Side-chain changes in a minibinder against a VRR-NUC domain-containing protein

The target was a VRR-NUC domain-containing protein, with this sequence: MSQPEARLARAIRLELTQRGVFVFKVHGSSMMMAGLPDLIGCHEGRFIAIECKMPGNTTSRIQDLIHSKIEAAGGRVIVAYSVTDALKALRR

The starting design was a helical minibinder of 88 residues: SEEEDKRSAVAGMLIFATILEGKAAEGNFEGAQEILDAFGEFLKRKDAILKEEMIKKIEERIARYQEERYKNVRKYLRKMKEIVKEAQ

Backbone model:
């Protein structure tokens, strides 16, 4: 994850935490499956996952596969380019 | 729906388990404990969970890790199972 994406993830985590939304930062390692979301949590009783991206960056094929599995199981995936994106998506 | 929320919690648990397995396998036990704590908080946000299904899936994961080199992975997955058992 790039430094700007890491700053975005931190900003989203702090804002959601302040609003009482449980969110946990996923820290990757070489032993972990590729494509795990940047943030995971729970919003209004639903598992959520948030992928933080800068403009011009897109999700990888492996990220898309993991996102599809989360959605198929009833969770919600958000790809956010800003804190405002994340907040708007959660209200939907 | 309530059913989607229950199903999504199983999916969420499996994501937590995947992260936990990696942390324990690399010897990062502080990180593994952080994952257990986060999973406990996640379950506290749920009104109801599919407890027996969660336990069964954790046991299936433990069964994958029978070699001696994975004894700490099994240890942490058993801790996760206990968290599910205590969630009521």
């Amino acid at each position: 994850m790039s430094q700007p994406e890491a700053r975005l993830a931190r900003a989203i985590r702090l804002e959601l935490t302040q609003r009482g939304v449980f969110v946990f930062k996923v820290h990757g390692s070489s032993m972990m499956m590729a494509g795990l979301p940047d943030l995971i949590g729970c919003h209004e009783g639903r598992f959520i996952a948030i992928e933080c991206k800068m403009p011009g960056n897109t999700t990888s094929r492996i990220q898309d596969l993991i996102h599809s599995k989360i959605e198929a199981a009833g969770g919600r995936v958000i790809v956010a380019y800003s804190v405002t994106d994340a907040l708007k998506a959660l209200r939907r | 729906s309530e059913e989607e929320d229950k199903r999504s919690a199983v999916a969420g648990m499996l994501i937590f388990a995947t992260i936990l397995e990696g942390k324990a396998a690399e010897g990062n036990f502080e990180g593994a404990q952080e994952i257990l704590d986060a999973f406990g908080e996640f379950l506290k946000r749920k009104d109801a969970i599919l407890k027996e299904e969660m336990i069964k899936k954790i046991e299936e994961r433990i069964a994958r890790y029978q070699e001696e080199r994975y004894k700490n992975v099994r240890k942490y997955l058993r801790k996760m199972k206990e968290i599910v058992k205590e969630a009521q």

The site centred on target strands bearing Phe22, Phe24, Ile40, Cys42 and Phe47, a largely hydrophobic surface. Toward one end lay the target's Arg46, Ala73 and Gly74, and toward the other a methionine-rich loop. The binder laid its first helix along the site, while its second covered the target's Phe22 and Phe24.

Nothing was measured in a laboratory: all structures and effects on binding were computed. Each round altered the best design so far, called the parent, and was compared with it.

1. We begin with I35V, in the second helix, which ranked far better than the starting design. Ile35 had rested against the target's Phe24, and the shorter valine only grazed it. Elsewhere, binder Phe16 reached that ring, and binder Arg7 formed hydrogen bonds to the target backbone at Ala72 and Ala73. Less bulk may have let the helices settle more comfortably on the site. This design became the parent.

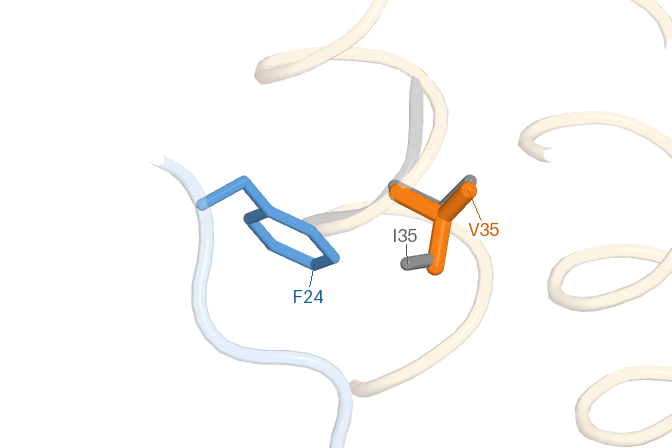
The I35V change beside target Phe24, with the old side chain in gray, the new one in orange and the target in blue. The close-ups each come from a single predicted structure, whose polar contacts are dashed; the text counts only contacts that most of the models share.

2. D5R and S8A, both in the first helix, were together computed to be strongly unfavorable. Binder Asp5 had formed a salt bridge with target Arg46, where arginine now brought like charges together. Alanine also lacked the hydroxyl through which Ser8 had bonded to the backbone of target Phe47. Repulsion and the missing hydrogen bond were both plausible causes, and the parent was kept.

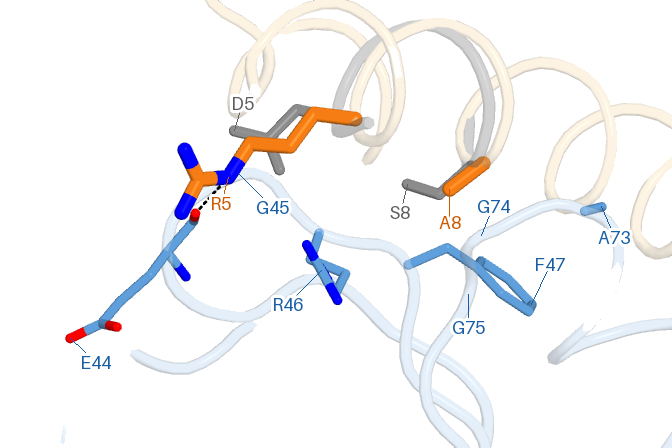
S8A and D5R, with target residues including Gly45, Arg46, Phe47 and Gly74.

3. With E26R in the first helix and R45T in the second, predicted affinity was far lower. Glu26 had lain against target Met31, whereas the arginine merely brushed target Ser29. Threonine preserved the contacts of Arg45 with the target's Phe22 and Cys42, but lost its hydrogen bond to the Gly20 backbone, probably for lack of reach. The cost could not be divided between the changes, and neither was retained.

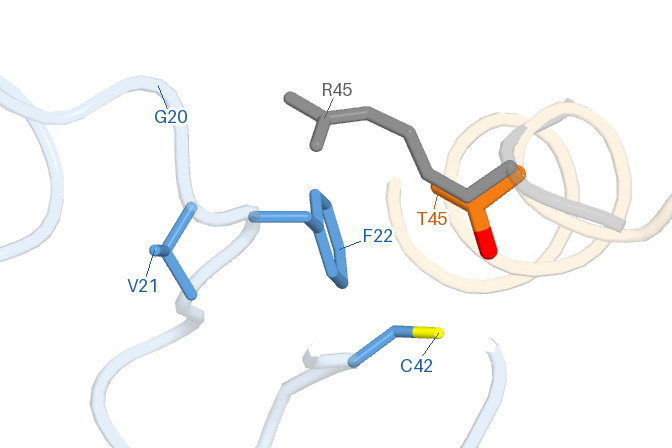
R45T near the target's Gly20, Val21, Phe22 and Cys42.

4. Next came I15V and K46A, and the modelled interface improved greatly. In the first helix, Val15 met the same target residues as isoleucine had: Ile40, Phe47 and Ile70. In the loop after the second helix, alanine gave up the hydrogen bond from Lys46 to the backbone of target Gly45. Binder Asp5 and Ser8 came to rest against target Arg46, and binder Ala11 against target Ala73, while binder Arg7 lost its bonds to the target backbone. This suggested a reseating of the binder, though neither change could be credited alone. Both joined I35V in the new parent.

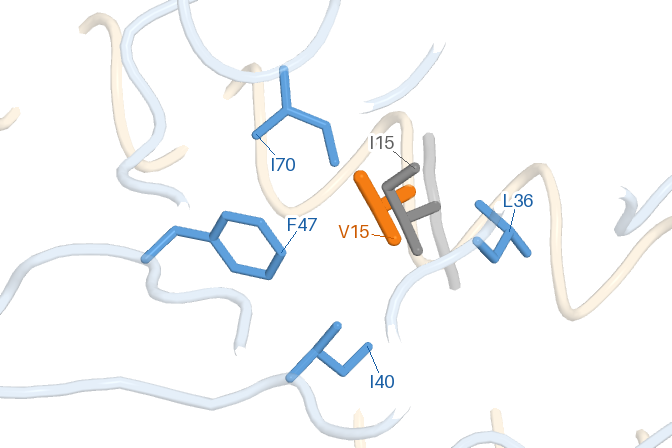
I15V among the target's Leu36, Ile40, Phe47 and Ile70.

5. The pair E4Q and D5A was predicted to be neutral. Both acidic residues, near the start of the first helix, had formed salt bridges with target Arg46, and both bridges disappeared, although Ala5 still touched the arginine. Ion pairs at an interface's edge compete with water, which may explain why these seemed dispensable. The parent stayed.

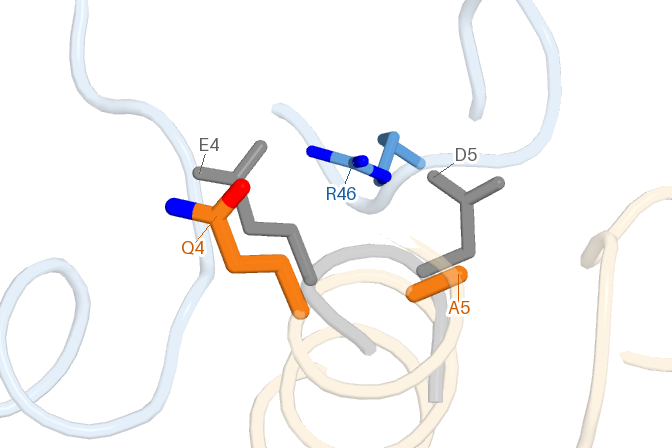
E4Q and D5A beside target Arg46.

6. R69K, in a binder loop, ranked about level with the parent and was not adopted. Neither arginine nor lysine made lasting contact with the target, and the exchange preserved the positive charge, so there was little for the interface to respond to.

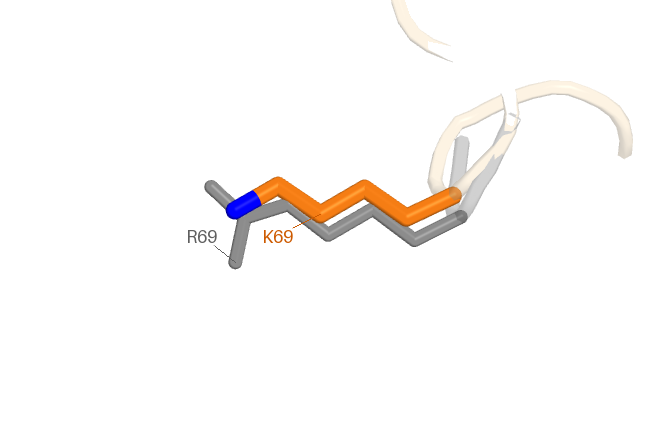
R69K, with no target residue near enough to be drawn.

7. Combining S8A with E34K was predicted to be deleterious. Ala8 touched target Gly74 and made a main-chain hydrogen bond with target Ala73, but the serine's bond to the target's Phe47 backbone was gone. In the second helix, position 34 only skimmed target Phe24 with either side chain. The contacts pointed toward the missing hydroxyl, although the charge reversal could also have contributed. Both changes were dropped.

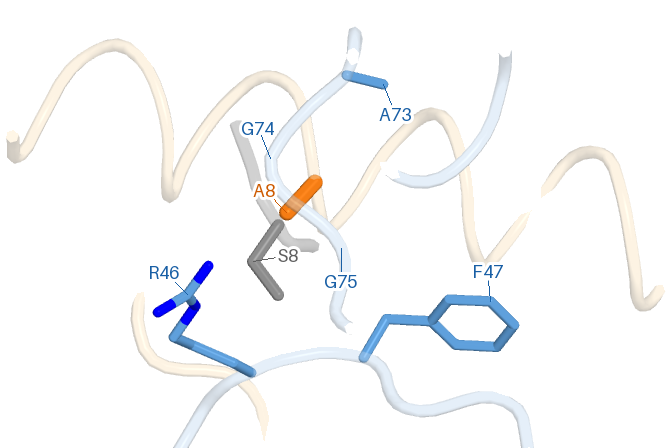
S8A with the target's Arg46, Phe47, Ala73, Gly74 and Gly75.

8. Y76A, in the fourth helix, left predicted affinity essentially unchanged. The position had no persistent contact with the target before or after, consistent with so large a ring being removable. That said little about the stability of the binder's own fold, and the parent kept its tyrosine.

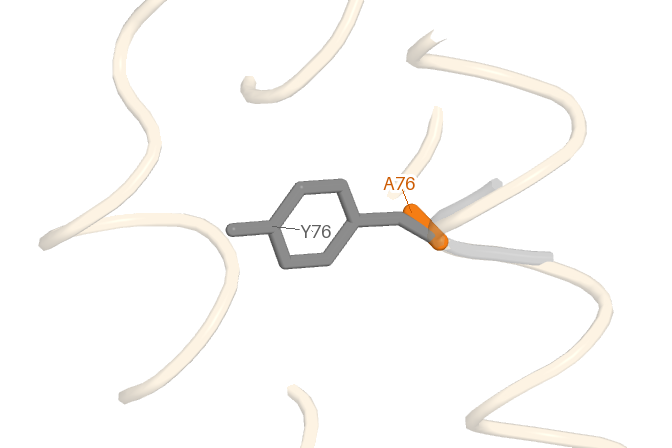
Y76A, with no part of the target close enough to appear.

9. For I19T, the computed effect was neutral. Ile19, in the first helix, had leaned on target Val26, while the smaller, more polar threonine made only glancing contact with the target's Val26, Met33 and Leu36. Close packing here apparently contributed little. The change was not carried forward.

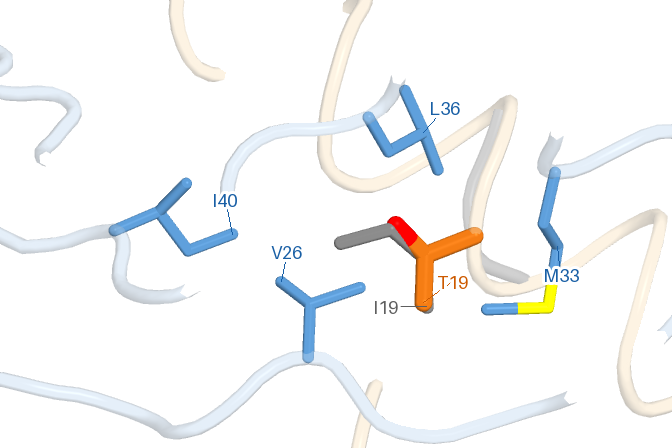
I19T facing the target's Val26, Met33, Leu36 and Ile40.

10. When V15W and R45V were made together, the modelled interface deteriorated. Tryptophan still touched target Phe47, but traded the target's Ile40 and Ile70 for Met33, Leu36 and Ile66. Binder Val45 held on to target Cys42 and lost target Phe22. The indole may have been too large for the space valine occupied, or shortening Arg45 may have been costly. The parent stood.

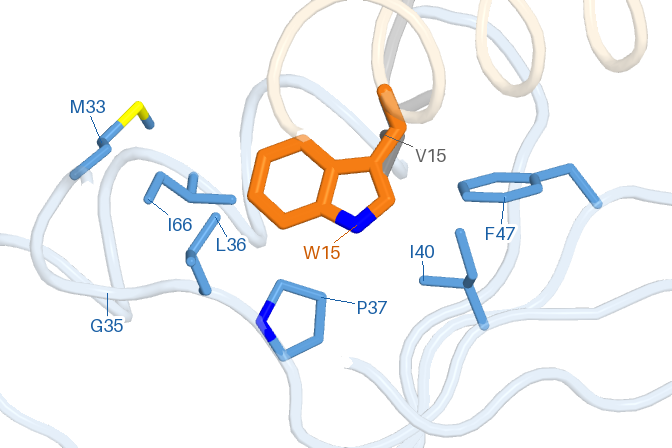
V15W amid target residues including Met33, Leu36, Ile40, Phe47 and Ile66.

11. D5E ranked about the same as the parent. Glutamate kept the negative charge, yet had no stable contact with the target, so the packing and salt bridge between Asp5 and target Arg46 were lost. As in round 5, that pairing seemed optional. Aspartate remained in the parent.

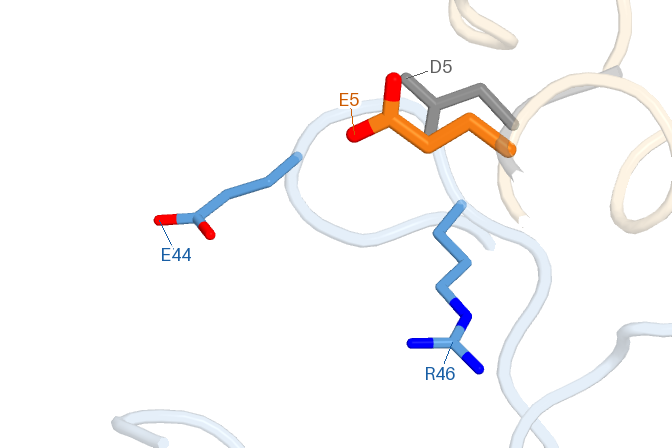
D5E near the target's Glu44 and Arg46.

12. A25R, late in the first helix, was predicted to be neutral. Alanine had sat against target Met32, whereas arginine only brushed target Met31. Binder Ile19 and Lys23 took up contact with Met32, and binder Thr18 shifted from the target's Leu36 to Met33. These flexible methionines seemed to accept several comparable arrangements. The parent was unchanged.

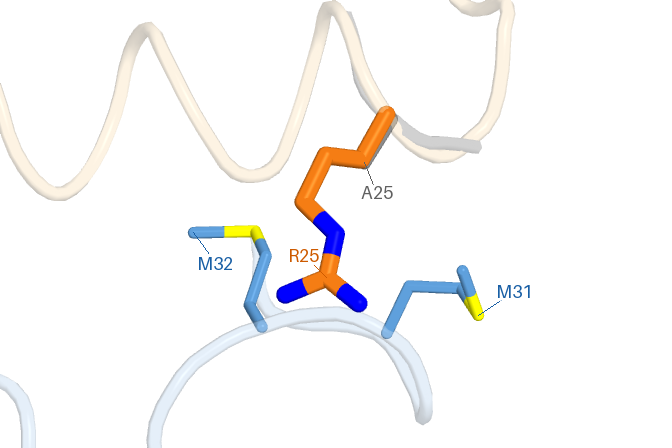
A25R beside the target's Met31 and Met32.

13. R7L with A11L, both in the first helix, was computed to be unfavorable. Leu7 lost the arginine's contact with target Gly74. Ala11 had fitted against the target's Ala73 and Gly74, while Leu11 reached its Phe47, Ile70 and Ala73, and binder Val15 lost touch with Ile70. Leucine may have crowded its neighbour away, though A11L was not tested alone. Neither change was kept.

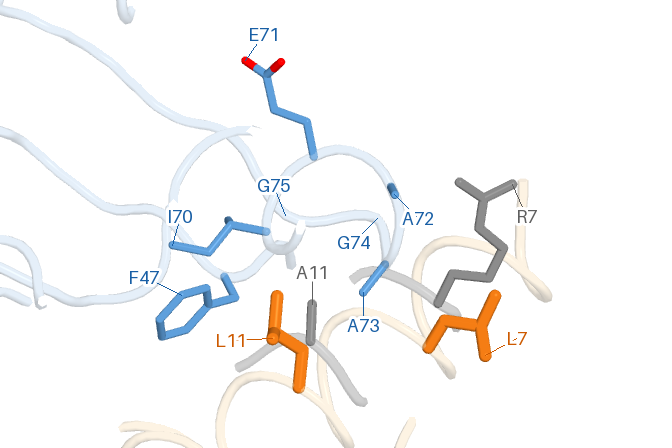
A11L and R7L, with target residues including Phe47, Ile70, Ala73 and Gly74.

14. With E4Q alone, the modelled interface neither improved nor deteriorated. The salt bridge to target Arg46 gave way to faint contact with the target's Glu71 and Gly74, and binder Ser8 gained a hydrogen bond to the Gly74 backbone. The charge at position 4 again appeared unnecessary, but the parent was retained.

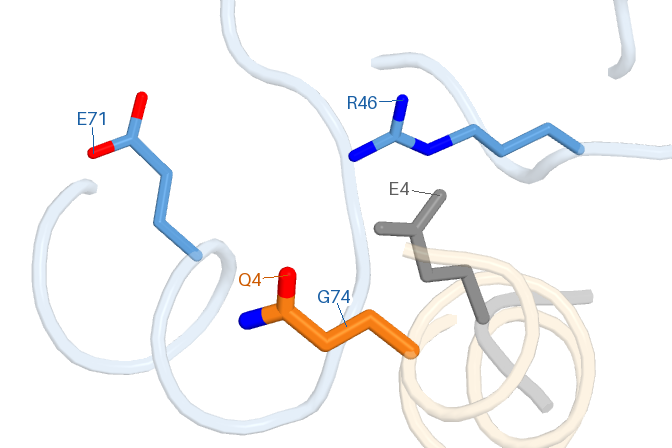
E4Q with the target's Arg46, Glu71 and Gly74.

15. The single change S8I gave a far lower predicted affinity. Isoleucine lay against the target's Arg46, Phe47 and Gly74, but could not replace the serine's hydrogen bond to the Phe47 backbone. Here the effect belonged to position 8 alone. A likely reading is that a bulky, nonpolar side chain covered a backbone group while denying it a partner. Serine stayed.

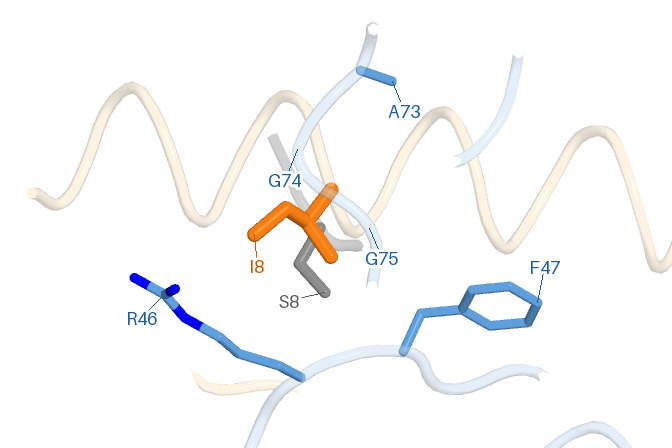
S8I against the target's Arg46, Phe47, Ala73, Gly74 and Gly75.

16. F42M, in the second helix, was computed to make no appreciable difference. Methionine covered the target's Cys42 and Phe47 as phenylalanine had, and binder Arg45 regained its hydrogen bond to the backbone of target Gly20. Hydrophobic bulk seemed sufficient here without an aromatic ring. The parent kept Phe42.

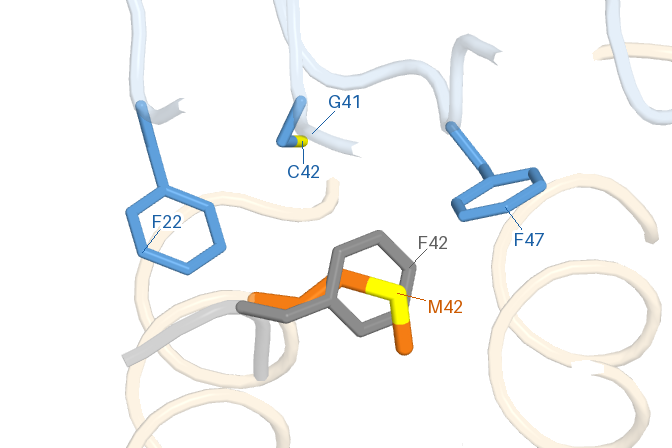
F42M beside the target's Phe22, Gly41, Cys42 and Phe47.

17. Predicted affinity held steady with R7K. Arg7 had rested on target Gly74, and lysine only grazed that residue and its neighbour Ala73. Loosening this contact was therefore tolerated, at least with the positive charge preserved. The change was not taken up.

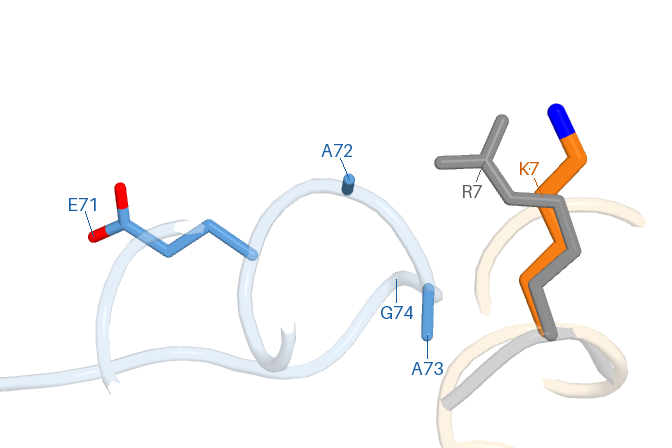
R7K near the target's Glu71, Ala72, Ala73 and Gly74.

18. S8V together with E34Y ranked far worse. Like isoleucine, valine touched the target's Arg46, Phe47 and Gly74 without the serine's hydrogen bond, and binder Asp5 lost its salt bridge to Arg46. Tyr34 made fuller contact with target Phe24 than glutamate had. The resemblance to round 15 suggested that position 8 was responsible, though the tyrosine's own effect remained unknown. Both changes were set aside.

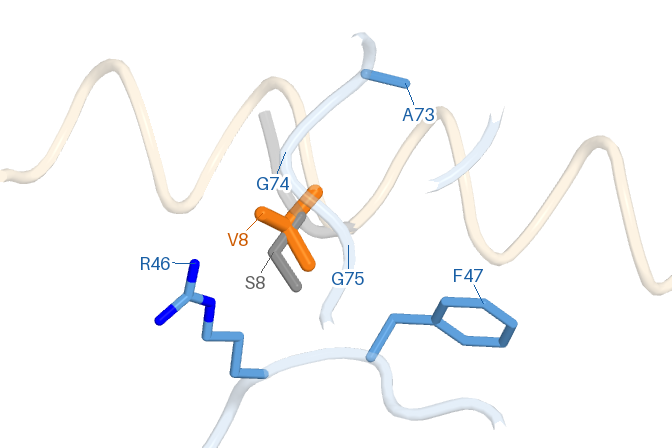
S8V among the target's Arg46, Phe47, Ala73, Gly74 and Gly75.

19. A87S was predicted to be neutral. The position lay in the binder's C-terminal tail, where neither alanine nor serine engaged the target consistently, so the added hydroxyl had no evident role at the interface. The parent was kept.

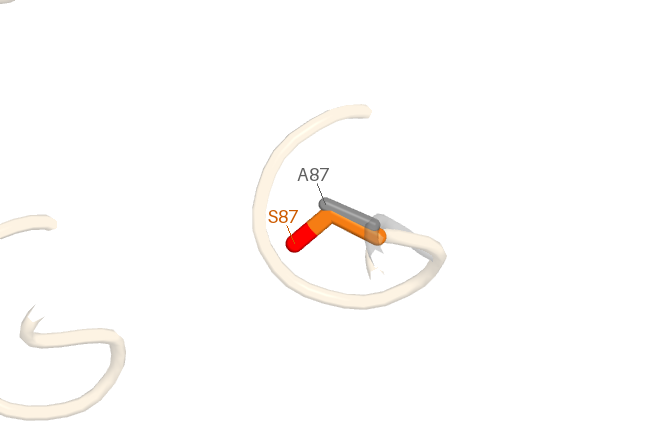
A87S, with no target residue within drawing range.

The best design overall was the one from round 4, carrying I15V, I35V and K46A. It ranked far better than the start, and its interface was predicted with confidence. Its sequence was: SEEEDKRSAVAGMLVFATILEGKAAEGNFEGAQEVLDAFGEFLKRADAILKEEMIKKIEERIARYQEERYKNVRKYLRKMKEIVKEAQ

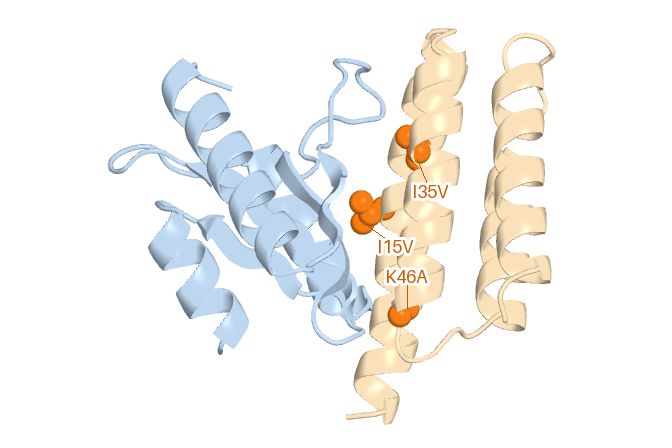
The whole final complex, with the target in pale blue, the binder in pale orange and the side chains that differ from the start as orange spheres.

What, then, did this target want from a binder? Most clearly, the predictions favored serine at binder position 8, small and able to hydrogen-bond to the backbone of target Phe47. Every design that replaced it ranked worse, although only isoleucine was tested alone. They also favored compact hydrophobic side chains across the site: Val35 beside target Phe24, Val15 against the target's Ile40, Phe47 and Ile70, and Ala11 against its Ala73 and Gly74. The evidence for Val35 was direct, whereas that for Val15, Ala11 and the loop residue Ala46 came from paired changes.

Over the target's Cys42 and Phe47, phenylalanine and methionine served about equally at binder position 42. Binder Arg45, lying across the target's Phe22 and Cys42, seemed worth keeping, since both designs that shortened it ranked worse, each with another change present. The salt bridges from binder positions 4 and 5 appeared optional, and positions 19 and 25 tolerated the substitutions tried. The predictions argued against a branched nonpolar residue at position 8 and, less certainly, against large side chains at 11 and 15 or a positive charge facing the target's Arg46.